Researcher: The target is a DUF2442 domain-containing protein: MKFTETILDDEVKPVKVVKAELLSDFKIFLIFDDSHQQIVDFYDFLRFSKHESTRKFLNPALFQNFSIVNGNLNWNDYEMCFPIWDLYIGNIVK

The starting nanobody, numbered sequentially along its chain, is: DVQLVESGGGLVQPGGSLRLSCAASESIAGINILAWYRQGPGEQRELVAVINSKGDTAYADSVKGRFTISRDNAKNMVYLLMSNLRPEDTAVYYCNRNDEEPWGQGTQVTVSS

Structure prediction before any mutation:
Amino acid sequence: MKFTETILDDEVKPVKVVKAELLSDFKIFLIFDDSHQQIVDFYDFLRFSKHESTRKFLNPALFQNFSIVNGNLNWNDYEMCFPIWDLYIGNIVK
Amino acid sequence: DVQLVESGGGLVQPGGSLRLSCAASESIAGINILAWYRQGPGEQRELVAVINSKGDTAYADSVKGRFTISRDNAKNMVYLLMSNLRPEDTAVYYCNRNDEEPWGQGTQVTVSS
């Protein structure tokens, strides 16, 4: 059995968040390392979650305490984080 | 290279309103994110409002409910309508696309108590 390799060599890199600015109403403005920019709205995700460990971030004091870790948003030691491409396209609602 | 020029600042009393304008030298239709920043005396520049090409907006907590960002792609303009102004809104206001150099001259807003 022979396999023909047809994979094109393109440079698919994971994008990284380089700047995150907290805004009102559970929105965060993001800048990625490819200069892509996005406004992400977390409110509907938070309020419709069935998990208390997620809904607790409707408390603004908890929501504001995010950081950029390994090029992605991180809350409370990975208690809440998101796939980077969901942040990139601004679609985090399930 | 697009140039962004701020105008519309001035002296206003507390509770007053102003509309800031940002005129672009080229089409803004292809620019996804446009934003207003401000820098008060002795302070770091801060993001005030942001708007994307779909018209989605976001605001700093300090201005939410009082400021409105808008864009007019046909006129190559970005606006910041400021209402119910407070002394702490006193700053130089800047329009920018990327939080990157170069910054324009800005437009001074002064709210006297």

Modeller: All structures and binding changes here are computed from predicted interfaces rather than measured.

Researcher: What is the verdict on V50→I/N52→A/Y59→F in the binder?

Modeller: Predicted to be detrimental, so the starting design stays. Originally, V50 rests against target F29 and I39, N52 grazes I39, and Y59 shares a backbone hydrogen bond with target S24. The candidate has no reliable pose, leaving the cause unclear.

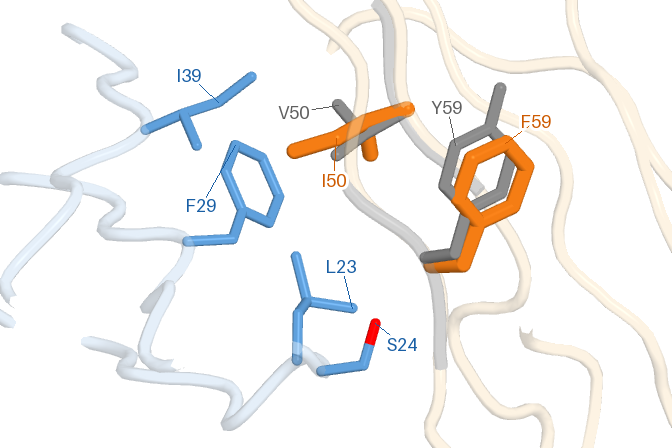
V50→I/Y59→F near target S24, F29 and I39, with old side chains gray, new ones orange and target residues blue. In every panel, a dashed line is a polar contact in that particular model; the discussion ignores those that don't recur across predictions.

Researcher: Suppose N32→Q/N52→M were present. Would the binder be poorer?

Modeller: Yes, far poorer in the prediction. N32 and N52 only brush target Q37 and I39, respectively. Longer side chains might crowd that edge, but the candidate cannot be placed confidently.

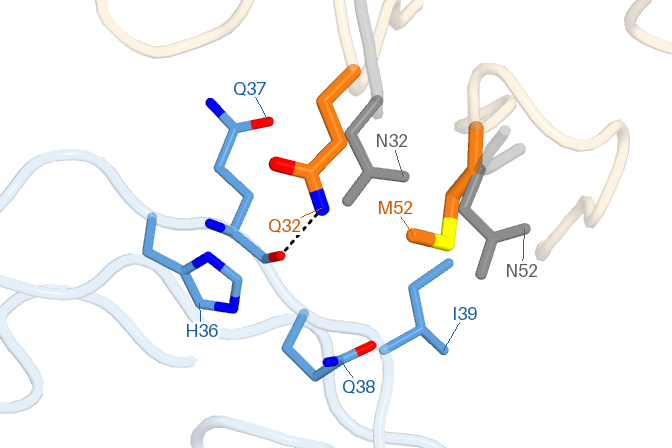
N32→Q/N52→M beside target Q37, Q38 and I39.

Researcher: If we swap in D56→M/Y59→H/R97→L, does the binder hold on differently?

Modeller: Yes, it is predicted to hold on better and becomes the current lead. Where D56 skims target I39, M56 packs against I39 and D41, plausibly adding hydrophobic contact while removing a charge near an acid. H59 and L97 preserve backbone bonds to target S24 and Q37, and H59 adds another to S24. Binder N32 also gains a bond to target Q37, and I33 reaches target Q38. No single mutation can take the credit.

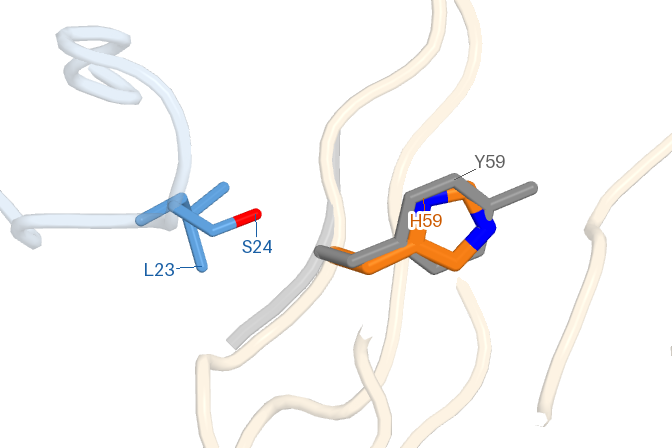
Y59→H beside target L23 and S24.

Researcher: Does I33→F/V50→A/I51→V enhance affinity over the current lead?

Modeller: No, predicted affinity falls sharply, with no dependable pose. In the lead, I33 and V50 both cover target F29 and I39, which I51 hardly helps with. Enlarging one and shrinking the other may spoil a close hydrophobic fit.

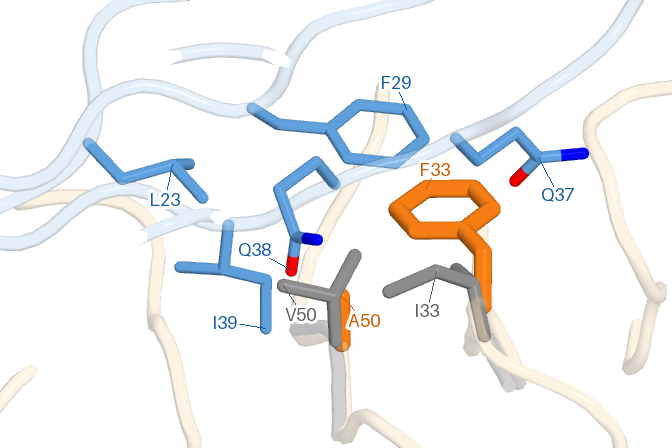
I33→F/V50→A overlaid on the earlier pose, near target F29, Q37 and I39.

Researcher: I claim N52→D/D99→Y and the current lead bind about equally. True or false?

Modeller: False; it binds better in the model and takes the lead. D99's salt bridge to target K19 gives way to Y99 packing against K19 and I31, suggesting that nonpolar surface can replace charge here. Position 52 stays peripheral, and binder N32 loses its bond to target Q37.

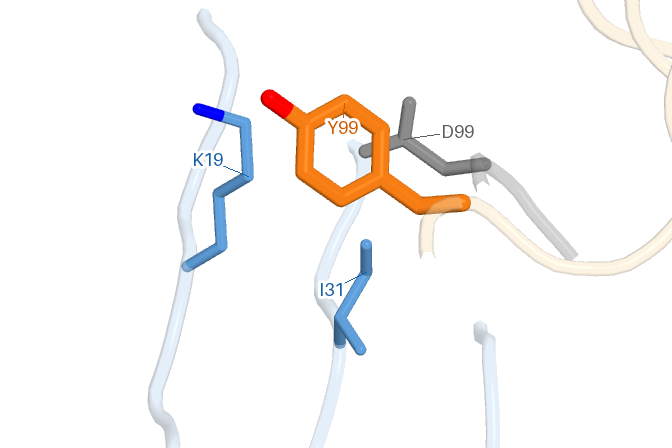
D99→Y beside target K19 and I31.

Researcher: What is the verdict on I51→W/A58→V?

Modeller: Strongly detrimental, as computed. A58 nestles against target L23 and K27, while I51 scarcely meets target I39. Extra bulk could disturb the interface or the CDR2 loop itself, though no trustworthy pose shows which.

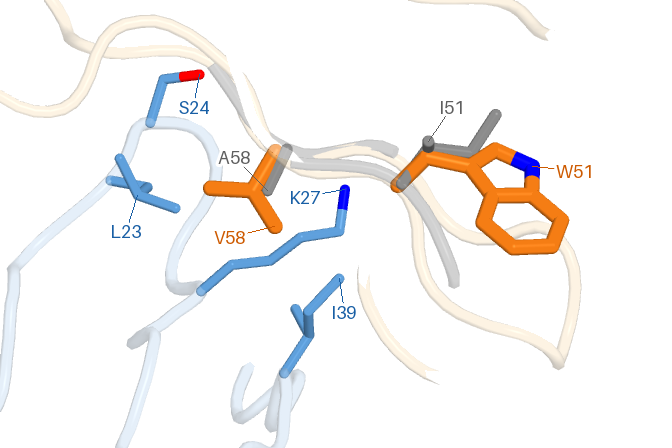
I51→W/A58→V overlaid on the earlier pose, near target L23, K27 and I39.

Researcher: Suppose we had N32→P/L97→M/Y99→H. Would binding suffer?

Modeller: No, it is expected to be about as good, and the lead stands. P32 remains marginal, and M97 retains the backbone bond to target Q37. H99 adds hydrogen bonds to target K19 and Q37, while binder M56 loses contact with target K27. The new bonds bring no evident net gain.

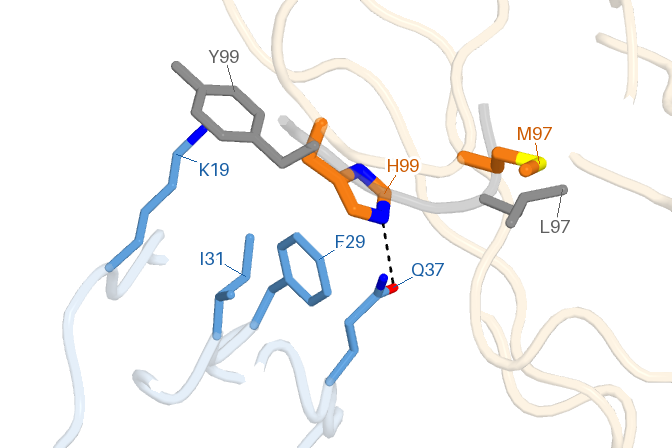
L97→M/Y99→H near target K19, F29, I31 and Q37.

Researcher: With V50→F/A58→V/Y99→E swapped in, does the grip change?

Modeller: Yes, the predicted grip is far weaker, with no convincing pose. Two small residues facing target L23, K27, F29 and I39 grow, and a charge replaces the ring lying against target K19 and I31. Crowding is one plausible cause.

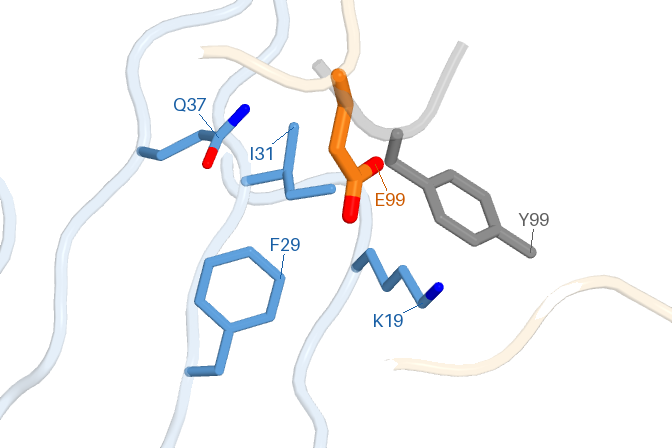
Y99→E near target K19, F29, I31 and Q37.

Researcher: Does I33→M/V50→F/A58→V show enhanced affinity?

Modeller: No, modelled affinity is greatly diminished. All three original residues pack against the target's strands, around L23, F29 and I39. The new placement is uncertain, but the recurrence of V50→F/A58→V suggests limited room.

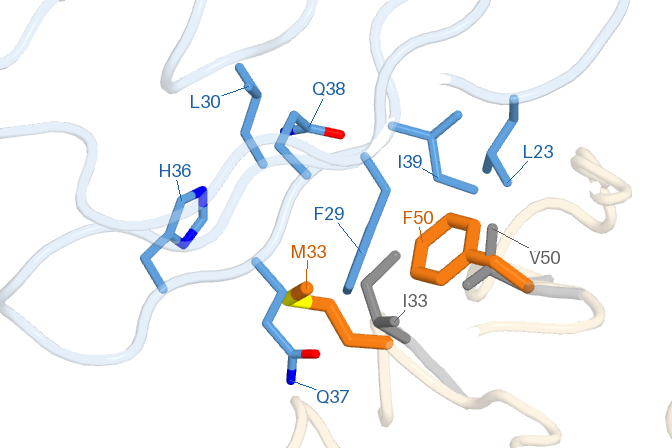
I33→M/V50→F overlaid on the earlier pose, near target L23, F29, Q37 and I39.

Researcher: True or false: I51→F/T57→S/H59→T binds about as well as the current lead?

Modeller: False; predicted binding is far worse. I51 and T57 only graze target I39 and K27, and H59 bonds to target S24 through the backbone. Without a reliable new pose, these contacts do not explain the loss.

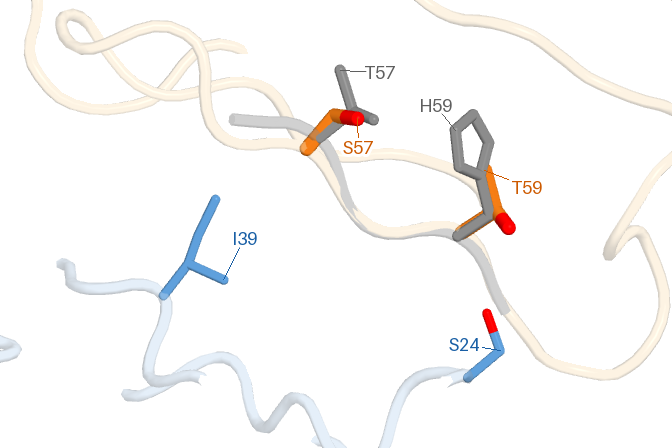
T57→S/H59→T overlaid on the earlier pose, near target S24 and I39.

Researcher: Your verdict on H59→Y/Y99→I/E100→N?

Modeller: Beneficial by prediction, making it the current lead. Y59 keeps the backbone pairing with target S24. I99 leaves target K19, stays against I31 and adds a backbone bond to Q37. Whereas E100 has no lasting contact, N100 hydrogen-bonds to target S35, and binder N98 now bonds to that serine's backbone. Together these may anchor CDR3 more firmly.

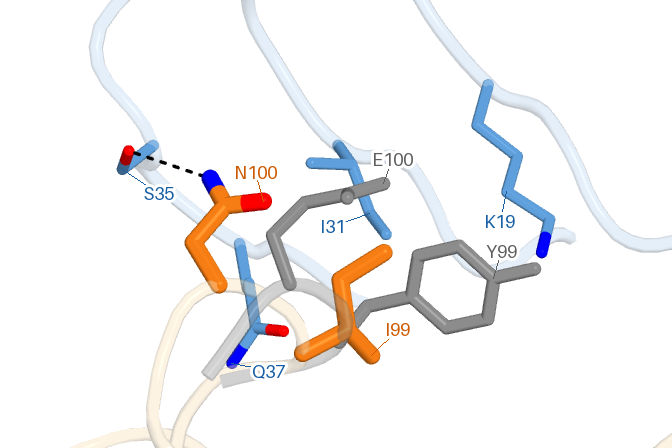
Y99→I/E100→N near target K19, I31, S35 and Q37.

Researcher: Suppose T57→S/Y59→F/I99→V were present. Would it be a poorer binder?

Modeller: No, about as good in the model, so the lead is unchanged. S57 still brushes target K27, F59 pairs with target S24, and V99 preserves the contacts with target I31 and Q37. This tolerance suggests that the earlier losses involving T57→S or Y59→F owe more to the accompanying mutations.

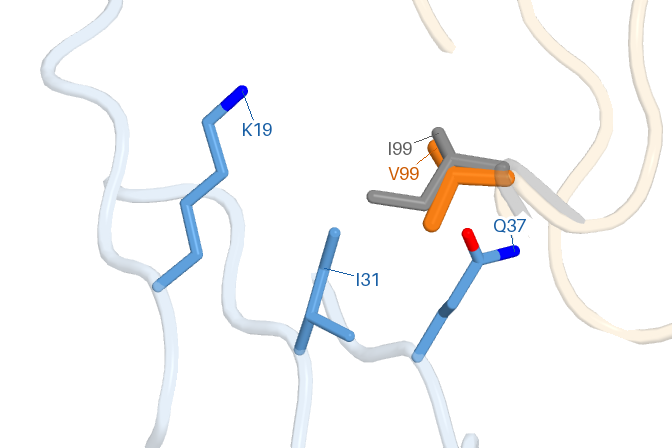
I99→V near target K19, I31 and Q37.

Researcher: If we swap in I99→Y/N100→E, does it hold on differently?

Modeller: Yes, it is predicted to lose much of its hold. Both bonds to target S35, from N98 and N100, disappear. Y99 loses the packing on target I31 and the bond to Q37, and binder I33 leaves target Q38. CDR3 appears to disengage.

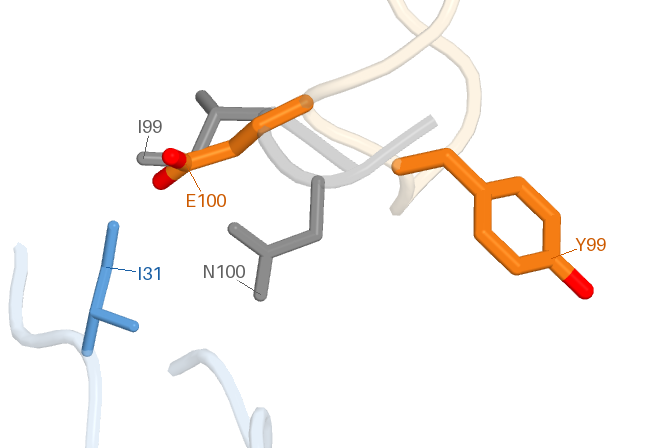
I99→Y/N100→E near target I31, with the old binder overlaid on the new pose.

Researcher: Does I51→F/Y59→F/N98→Q improve affinity over the current lead?

Modeller: No, computed affinity drops steeply. F59 retains its pairing, but F51 has no stable target contact and Q98 loses the bond to target S35. Binder L97 and I99 also lose their bonds to target Q37, despite gains at binder N32 and D52. Glutamine may be too long for this network, although F51 could also be responsible.

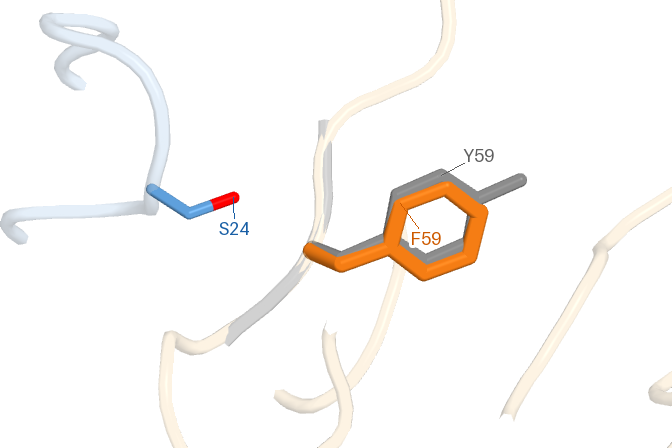
Y59→F beside target S24.

Researcher: I claim V50→Y/Y59→D/N98→D matches the current lead. True or false?

Modeller: False; it is predicted to bind far worse and has no credible pose. Tyrosine may overfill V50's space against target F29 and I39. Aspartate also lacks the amide donor that N98 can offer the backbone of target S35. Neither effect is separable from the change at 59, beside target S24.

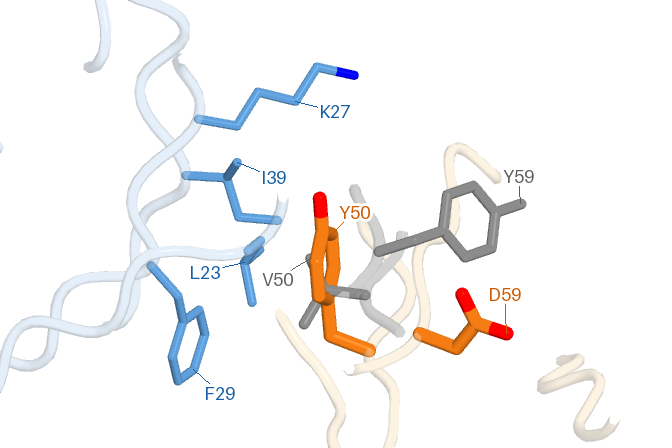
V50→Y/Y59→D near target L23, K27, F29 and I39.

Researcher: What is the verdict on Y59→H/I99→Y?

Modeller: Neutral in the prediction, so the lead stays. H59 pairs with target S24, while Y99 keeps the target I31 and Q37 contacts and adds K19. This candidate differs from the previous lead only by E100→N yet matches the current one, which points to N100 as the source of that gain.

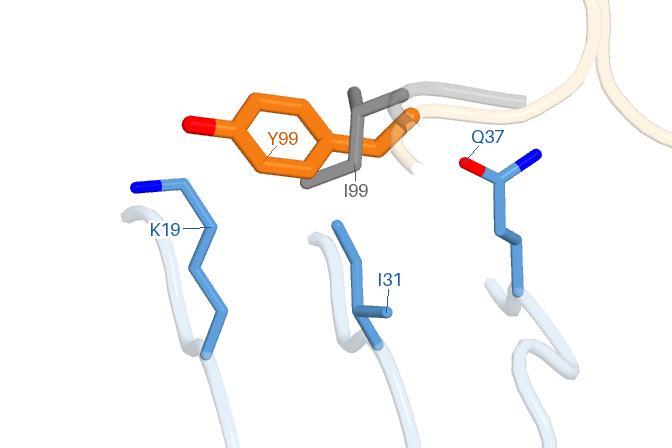
I99→Y near target K19, I31 and Q37.

Researcher: Suppose N32→R/N98→S were present. Would binding be poorer?

Modeller: Yes, it is expected to be poorer. Unlike the peripheral N32, R32 hydrogen-bonds to target H36, Q37 and Q38. However, S98 loses the bond to target S35 and most contact with Q37, and binder I33 leaves target Q38. Those losses seem to outweigh the new bonds.

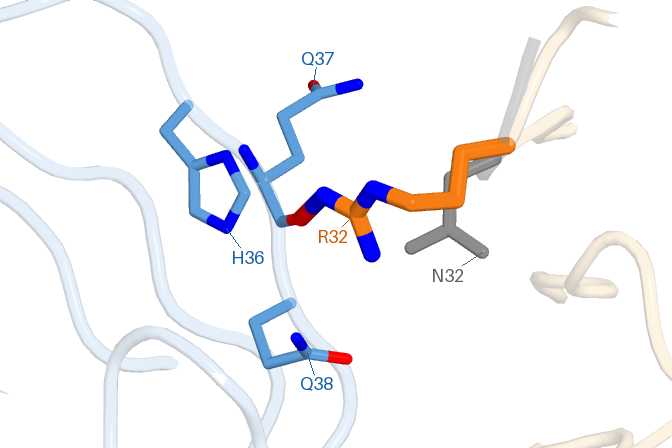
N32→R beside target H36, Q37 and Q38.

Researcher: Which design is best overall?

Modeller: The one carrying N52→D/D56→M/R97→L/D99→I/E100→N, which has a confidently modelled interface and far better predicted binding than the start: DVQLVESGGGLVQPGGSLRLSCAASESIAGINILAWYRQGPGEQRELVAVIDSKGMTAYADSVKGRFTISRDNAKNMVYLLMSNLRPEDTAVYYCNLNINEPWGQGTQVTVSS

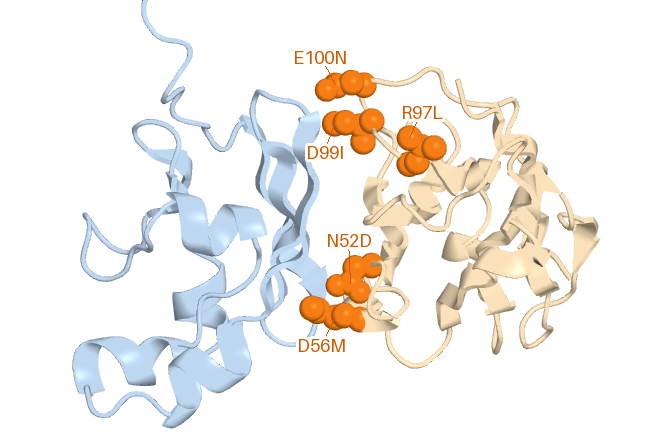
The final complex, with the target pale blue, the binder pale orange and side chains that differ from the start as orange spheres.

Researcher: What does this target want from a binder?

Modeller: The predictions favor closely fitting nonpolar side chains across target L23, K27, F29 and I39, supplied by binder I33, L47, V50, M56 and A58. Alongside, position 59 pairs its backbone with target S24 and accepts tyrosine, histidine or phenylalanine. Binder K64 forms a salt bridge with target D25, though it, like L47, is never varied.

In CDR3, they favor asparagines at 98 and 100 bonding to target S35, plus backbone bonds from 97 and 99 to target Q37. Isoleucine, valine or tyrosine at 99 can cover target I31.

They argue against glutamate at 100 and, less directly, against replacing I33, V50 or N98 or enlarging I51 or A58. Those mutations appear only in combinations, but every candidate carrying one has weaker predicted binding.